Q: The target is pathogenesis-related protein 1C from Nicotiana tabacum.

Target sequence: QNSQQDYLDAHNTARADVGVEPLTWDDQVAAYAQNYASQLAADCNLVHSHGQYGENLAWGSGDFLTAAKAVEMWVNEKQYYAHDSNTCAQGQVCGHYTQVVWRNSVRVGCARVQCNNGGYIVSCNYDPPGNVIGKSPY

Starting minibinder: MKKKIKKIKKALAELVAALESGKGPGAPFSSESGRKELIKKAKKVVKDADGMTLKEFYKEVKKLRDDAGKGRAQNVAMFLRLLAKELEQ

In silico complex, binder last:
Amino acid sequence: QNSQQDYLDAHNTARADVGVEPLTWDDQVAAYAQNYASQLAADCNLVHSHGQYGENLAWGSGDFLTAAKAVEMWVNEKQYYAHDSNTCAQGQVCGHYTQVVWRNSVRVGCARVQCNNGGYIVSCNYDPPGNVIGKSPY
Amino acid sequence: MKKKIKKIKKALAELVAALESGKGPGAPFSSESGRKELIKKAKKVVKDADGMTLKEFYKEVKKLRDDAGKGRAQNVAMFLRLLAKELEQ
Repeated sequence: QNSQQDYLDAHNTARADVGVEPLTWDDQVAAYAQNYASQLAADCNLVHSHGQYGENLAWGSGDFLTAAKAVEMWVNEKQYYAHDSNTCAQGQVCGHYTQVVWRNSVRVGCARVQCNNGGYIVSCNYDPPGNVIGKSPY
Repeated sequence: MKKKIKKIKKALAELVAALESGKGPGAPFSSESGRKELIKKAKKVVKDADGMTLKEFYKEVKKLRDDAGKGRAQNVAMFLRLLAKELEQ
């Protein structure tokens, strides 16, 4: 399913696993996510909005890309992340995972839109933004 | 077993279609030739999938995932990683 609670449950499970307080849903952040993802829907070229929020984007086939699966895709980066040194394995990306578990992000809003050229895009945005250079997510 | 391959084959074909649209989730790639090569490989895996064992298909999906990562196609690599994980179960 793709409810607000489905996004929250998936995020907050990952946050609980590392001892970080749960996110709460914010309708204005979600409206931002919806508006931007809709702008991308023509070809679902996953380009960041560079707005005021942290931002995770995901693409997936229609049979797979639920709220839970989008968050799972981001959380799967945990396997490449070394918390003790706050580093990501060479050649990999960890920034989606670190945003999911970013302690100082407190509000989340997400949207899922269908792509004109196939599949779906999910956008989640975070307030305050995470992934501050030089800081650890938790 | 055959249901898993069929499901993942369908997802992979949808990814190929999105990438062939000239944009889709494939940006950024380190090079256009790298993007075209990944598309070519993915199409072959889709074509050959029905004749593969689950173990063979899993290996092919992992190869695509790794190739996408090397090409810096991070959104494609994320999705292929999910597909590979689904095949492990």

A: All structures and binding effects here are computed predictions, not measurements.

Q: The first variant is A11L/E14G/A27K. In the binder's first helix, A11 rests on target F64, while E14 touches target S61 and hydrogen-bonds to the backbone of G62 and G119. Loop residue A27 grazes target N45. True or false: this would boost affinity.

A: True, predicted affinity rises slightly, and this becomes the baseline. L11 keeps target F64 and adds a backbone hydrogen bond to S61. G14 loses the glutamate's bonds, and K27 finds no steady partner. Leucine may cover the aromatic ring better than alanine, though its effect isn't isolated.

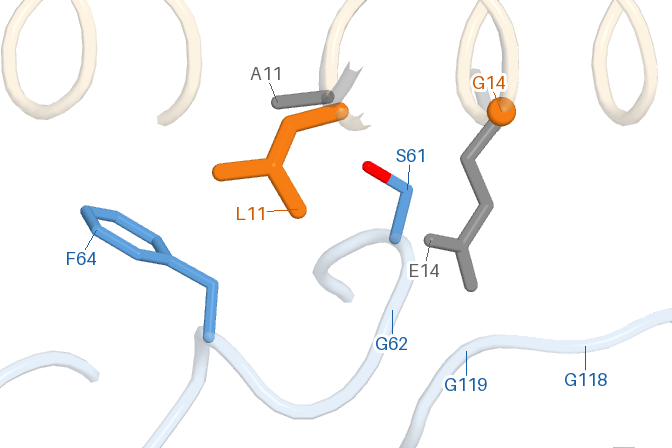
E14G and A11L beside target S61, G62, F64 and G119, with old side chains gray, new ones orange and target residues blue. Only one of the repeated predictions is pictured each time, with dashes for its possible hydrogen bonds; a bond that most other predictions lack is treated as absent in the text.

Q: Binder M78, in the fourth helix, lies against target M73, N76 and Y80, while loop residue S30 has no stable contact. Is S30K/M78A predicted to strengthen or weaken binding?

A: Neither; predicted binding stays about the same, and the baseline stands. A78 only brushes target M73, and K30 stays free. Binder F79 picks up target W59 and M73, which may offset the missing methionine.

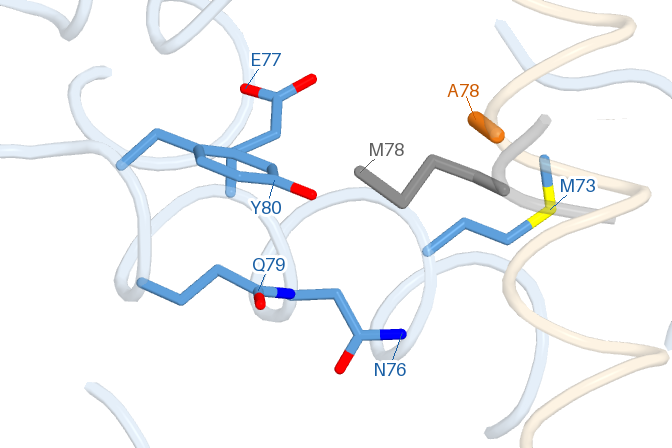
M78A with target M73, N76 and Y80.

Q: I'm deciding whether to order F57L/M78A, which trims that same methionine and changes a third-helix residue with no lasting target contact. Does it bind better or worse than the baseline?

A: Neither, it's predicted to be about the same, so it isn't kept. A78 retains only target M73, and L57 remains off the interface. Both alanine variants suggest that methionine's extra reach adds little.

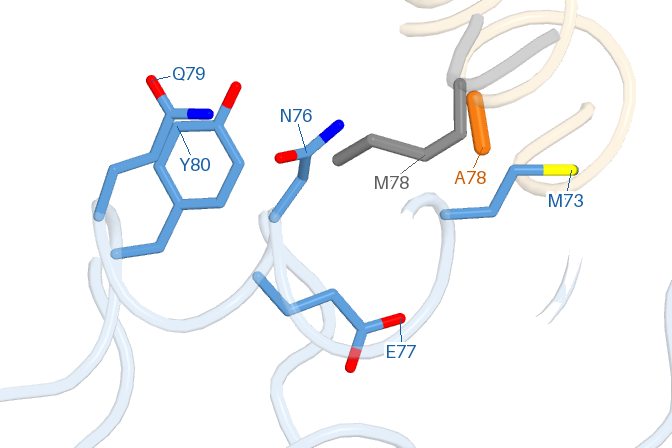
M78A near target M73, N76, E77 and Y80.

Q: Binder S21, in the first helix, grazes target N117, and loop residue P28 has no steady partner. True or false: S21A/P28Q would boost affinity.

A: True, predicted affinity goes up, and both substitutions carry forward. A21 makes no stable contact and Q28 merely skims target L46. Binder F79 gains target M73, but the contacts don't clearly explain the improvement.

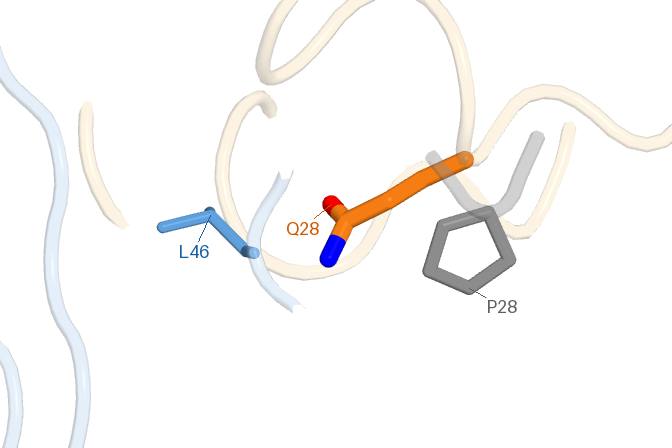
P28Q beside target L46.

Q: Binder K7 and L11 both lean on target F64 from the first helix. Is K7F/L11S predicted to strengthen or weaken binding?

A: Predicted to weaken it, so the baseline stays. F7 still meets target F64, whereas S11 keeps only the backbone bond to target S61. Small, polar serine probably leaves the ring less well covered, though K7F could share the blame.

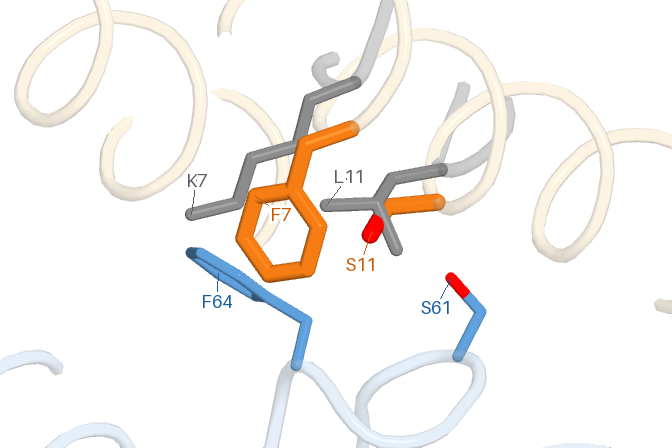
L11S and K7F with target S61 and F64.

Q: What about ordering Q28Y/N75V/F79Y? Q28 skims target L46. In the fourth helix, N75 touches target L46 and W59 and hydrogen-bonds to W59's backbone, while F79 nestles among target W59, G60, S61, F64 and M73. Better or worse?

A: Worse; predicted binding drops, and the variant is set aside. Y28 adds hydrogen bonds to the target backbone at L46 and V47, and Y79 bonds to target S61 but leaves F64. V75 keeps only target L46, as valine's side chain cannot hydrogen-bond. The new bonds may not repay that loss or the cost of burying a hydroxyl.

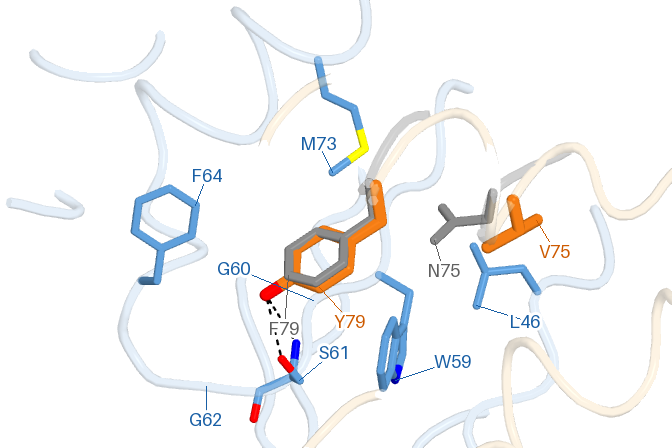
F79Y and N75V among target L46, W59, S61, F64 and M73.

Q: L11D/F79L changes two binder residues that touch target F64, with F79 also spanning target W59 to S61 and M73. True or false: it would boost affinity.

A: False; predicted affinity falls sharply, so the baseline holds. D11 still touches target F64 but brings a negative charge close to target D63. L79 loses target S61 and M73. Charge repulsion and a poorly filled hydrophobic patch are both plausible causes.

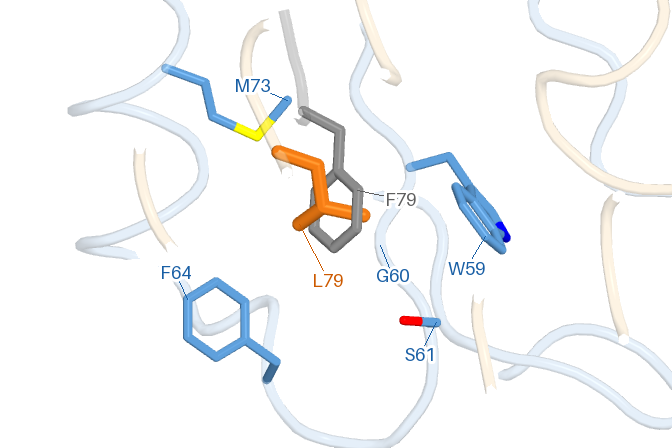
F79L with target W59, G60, S61, F64 and M73.

Q: Binder loop residue P25 sits on target W59, and Q74, in the fourth helix, on target V93. Should P25I/Q74L strengthen or weaken binding?

A: Neither; modelled binding is about level, and nothing carries forward. Both keep their partners, with I25 adding target L46 and a backbone bond to C44, and L74 adding target H96. However, binder G24 and N75 lose their hydrogen bonds to the target backbone, perhaps cancelling the gains.

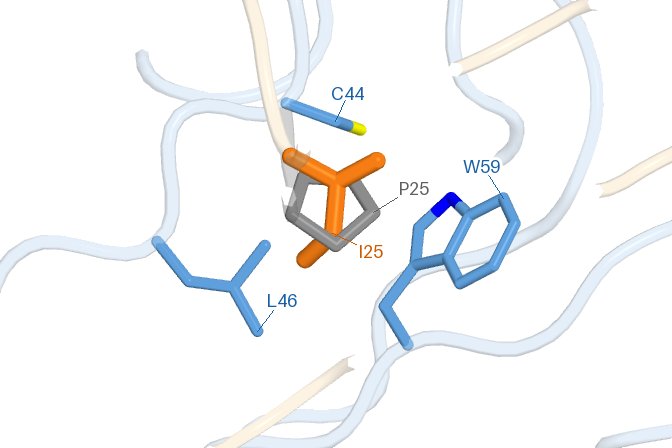
P25I beside target C44, L46 and W59.

Q: I'm considering K23S/G24L. In that loop, binder K23 touches target D43, and binder G24 pairs with it backbone to backbone. Does this bind better or worse?

A: Worse; computed binding drops, leaving the baseline in place. S23 adds a hydrogen bond to target N117, but L24 loses the backbone pairing and takes binder P25's place on target W59. Glycine may allow a loop shape that leucine cannot easily adopt.

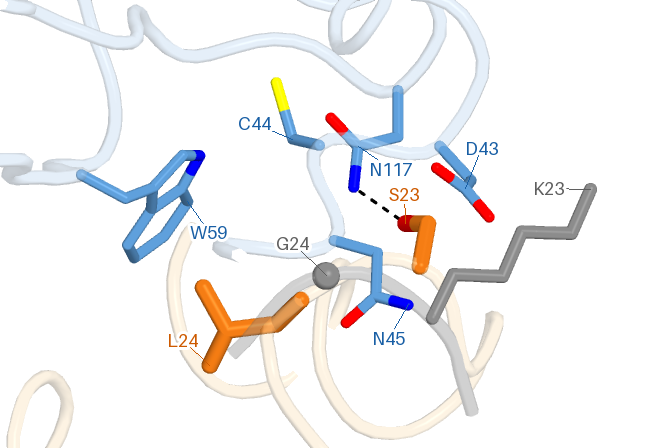
G24L and K23S near target D43, W59 and N117.

Q: Binder G14 grazes target W59 and S61, while L83, in the fourth helix, contacts target F64. True or false: G14Q/L83I would boost affinity.

A: False; predicted affinity stays level, and the baseline is unchanged. Q14 hydrogen-bonds to the backbone of target G62, as the original glutamate did, and I83 keeps target F64. That bond may be worth little more than the bonds to water it replaces.

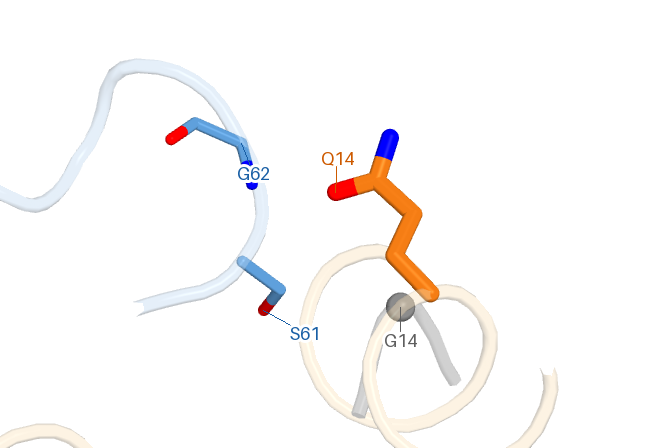
G14Q with target S61 and G62.

Q: Binder P25 rests on target W59, and R81, in the fourth helix, lies against target Y80 and hydrogen-bonds to it. Is P25V/R81S predicted to strengthen or weaken binding?

A: Predicted to weaken it, so it is dropped. V25 keeps target W59, but S81 has no steady contact, and binder N75 loses its hold on target W59. That also happened in the P25I variant without a net penalty, which points tentatively to the missing arginine.

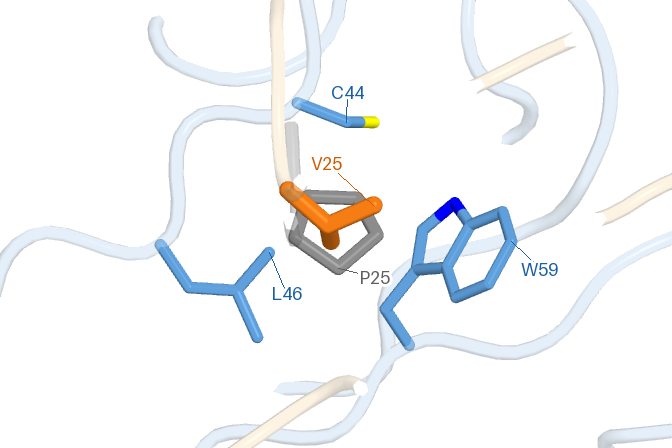
P25V near target C44, L46 and W59.

Q: Suppose I order L11W/Q74I/F79I. L11 covers target F64, Q74 touches target V93, and F79 spans target W59 to S61, F64 and M73. Better or worse than the baseline?

A: Far worse in the prediction, so it isn't adopted. W11 touches target F64 and K69 but loses the bond to S61. I74 keeps target V93, while I79 gives up target G60 and S61. Branched isoleucine probably cannot lie along that strand as a flat ring does, and tryptophan may be too bulky.

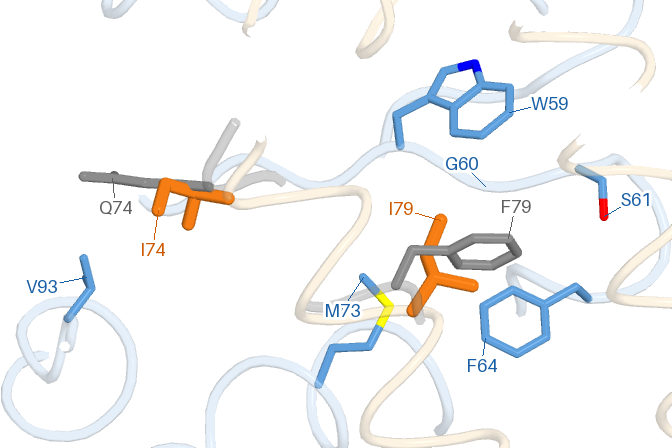
F79I and Q74I with target W59, G60, S61, F64, M73 and V93.

Q: Binder R65, in the third helix, has no stable target contact, and Q74 meets only target V93. True or false: R65A/Q74H would boost affinity.

A: True, predicted affinity goes up, making this the baseline. H74 keeps target V93 and also settles against target E77, forming a hydrogen bond. A65 stays off the interface. Histidine's mix of a flat ring and a polar nitrogen is the likelier explanation, though R65A could help indirectly.

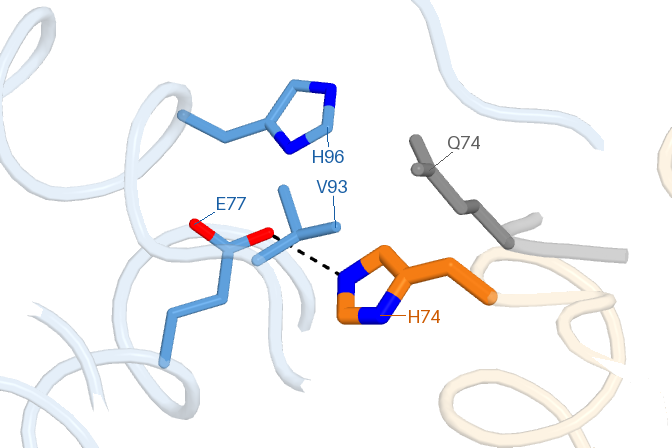
Q74H beside target E77, V93 and H96.

Q: Binder G24 now makes backbone hydrogen bonds to target D43 and N45, while R81 only brushes target Y80. Is G24L/R81F expected to strengthen or weaken binding?

A: Expected to weaken it, so the baseline stands. L24 loses both bonds and again displaces binder P25 from target W59. F81 touches target N76 instead of Y80. The repeated rearrangement supports a need for glycine, although neither G24L variant isolates it.

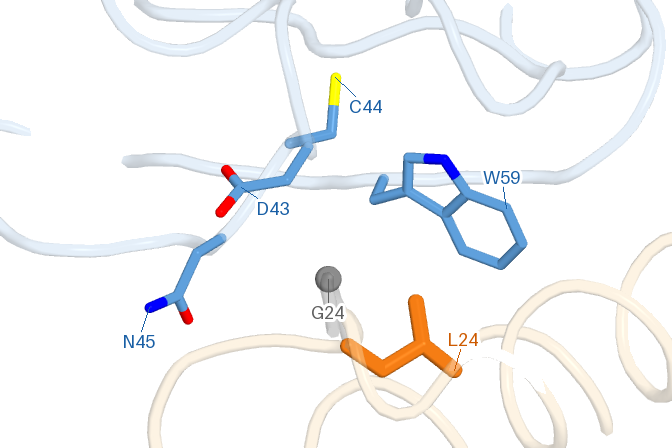
G24L with target D43, C44, N45 and W59.

Q: I'm weighing L11D/A18N/L83M. Binder L11 and L83 contact target F64, and A18, in the first helix, contacts target W59. Does it bind better or worse?

A: Worse; predicted binding drops, and none of these is kept. N18 adds a hydrogen bond to target N117, but D11 again sits near target D63, and M83 only grazes target S61 and F64. Repulsion and looser packing probably outweigh the new bond.

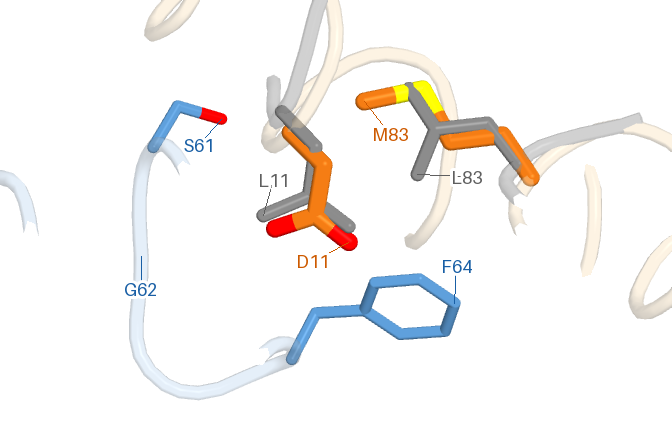
L11D and L83M near target S61, G62 and F64.

Q: L11A/K27A/H74Q restores starting residues. At present L11 touches target F64, K27 target N45, and H74 target E77 and V93. True or false: reverting would boost affinity.

A: False; predicted affinity goes down, so the baseline remains. A11 keeps leucine's partners with a smaller side chain, A27 scarcely reaches target N45, and Q74 loses target E77. This fits a useful role for histidine, without separating it from the other reversions.

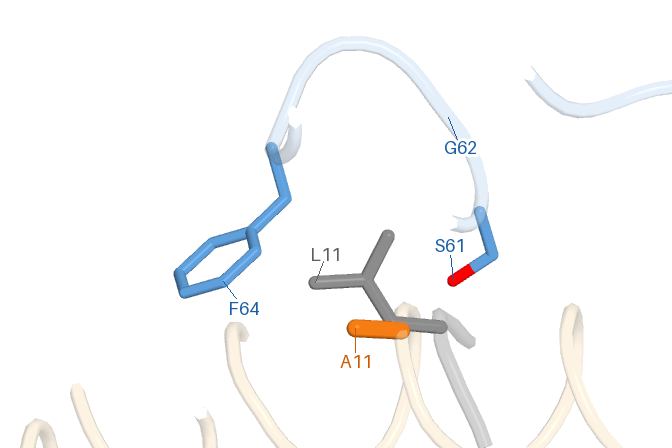
L11A beside target S61, G62 and F64.

Q: Binder G71, in the third helix, and A77, in the fourth, have no steady target partners. Is G71Y/A77G predicted to strengthen or weaken binding?

A: Neither; predicted binding stays about the same, as does the baseline. Neither new residue engages the target, which probably explains why even a large added ring matters so little.

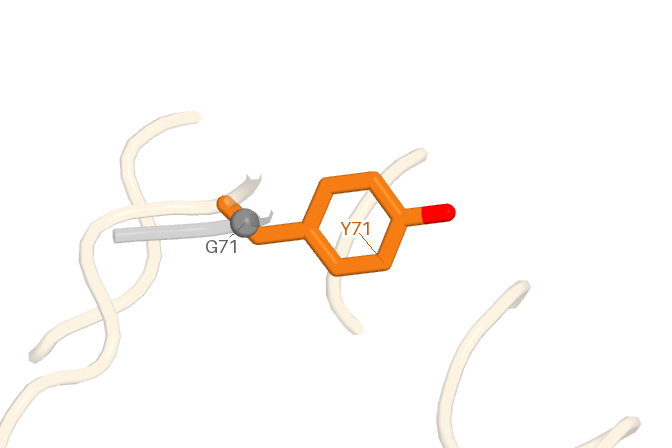
G71Y, with no target residue close enough to be drawn.

Q: Would K7W/K23R be worth ordering? Binder K7 leans on target F64, and K23 forms a salt bridge with target D43. Better or worse?

A: Neither, it's predicted to be about the same, and isn't carried forward. W7 still meets target F64. R23 touches target D43 and N117, trading the salt bridge for a hydrogen bond to target A42's backbone. That may be an even exchange, and lysine's carbon chain may already suffice at position 7.

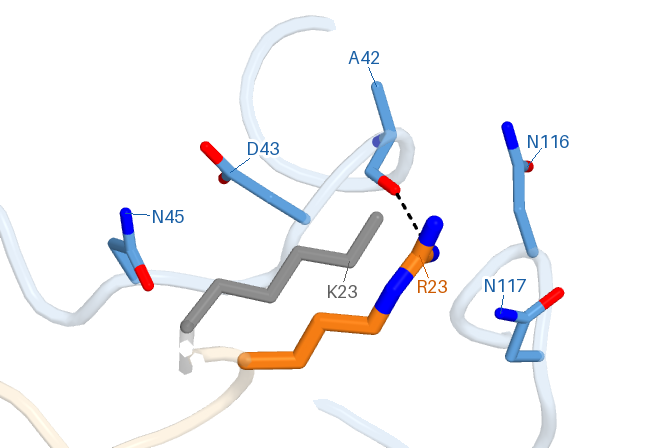
K23R with target A42, D43 and N117.

Q: Which design comes out best overall?

A: The one carrying A11L/E14G/S21A/A27K/P28Q/R65A/Q74H. It is predicted to bind far better than the start, with a confidently modelled interface.

Final sequence: MKKKIKKIKKLLAGLVAALEAGKGPGKQFSSESGRKELIKKAKKVVKDADGMTLKEFYKEVKKLADDAGKGRAHNVAMFLRLLAKELEQ

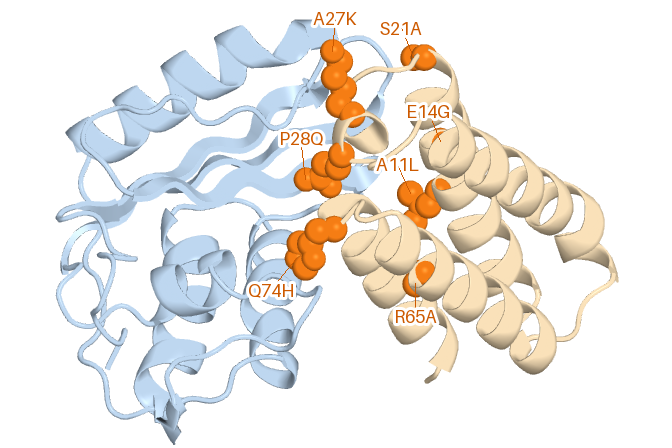
The final complex, with the target pale blue, the binder pale orange and side chains that differ from the start as orange spheres.

Q: What does this target want from a binder?

A: The predictions favor well-fitted hydrophobic cover for target W59, F64 and M73, although preferences at single positions are inferred from combined substitutions. Binder F79 and L11 look central, since every variant replacing either fares worse. Around them, binder L15, A18 and P25 cover target W59, while binder L82 and L83 help enclose target F64.

They also favor particular polar contacts: glycine at binder position 24 for backbone pairing with target D43, asparagine at 75 for the backbone of target W59, and histidine at 74 for target E77. Binder K85 and E86 form salt bridges with target E72 and K69, respectively, though no variant probes them. Binder M78 appears replaceable by alanine, whereas R81 is safer left alone.

The predictions disfavor a negative charge at binder position 11 near target D63, leucine at 24, and an aliphatic residue or tyrosine at 79. Extra hydrogen bonds seem to offer little when these central contacts are disturbed.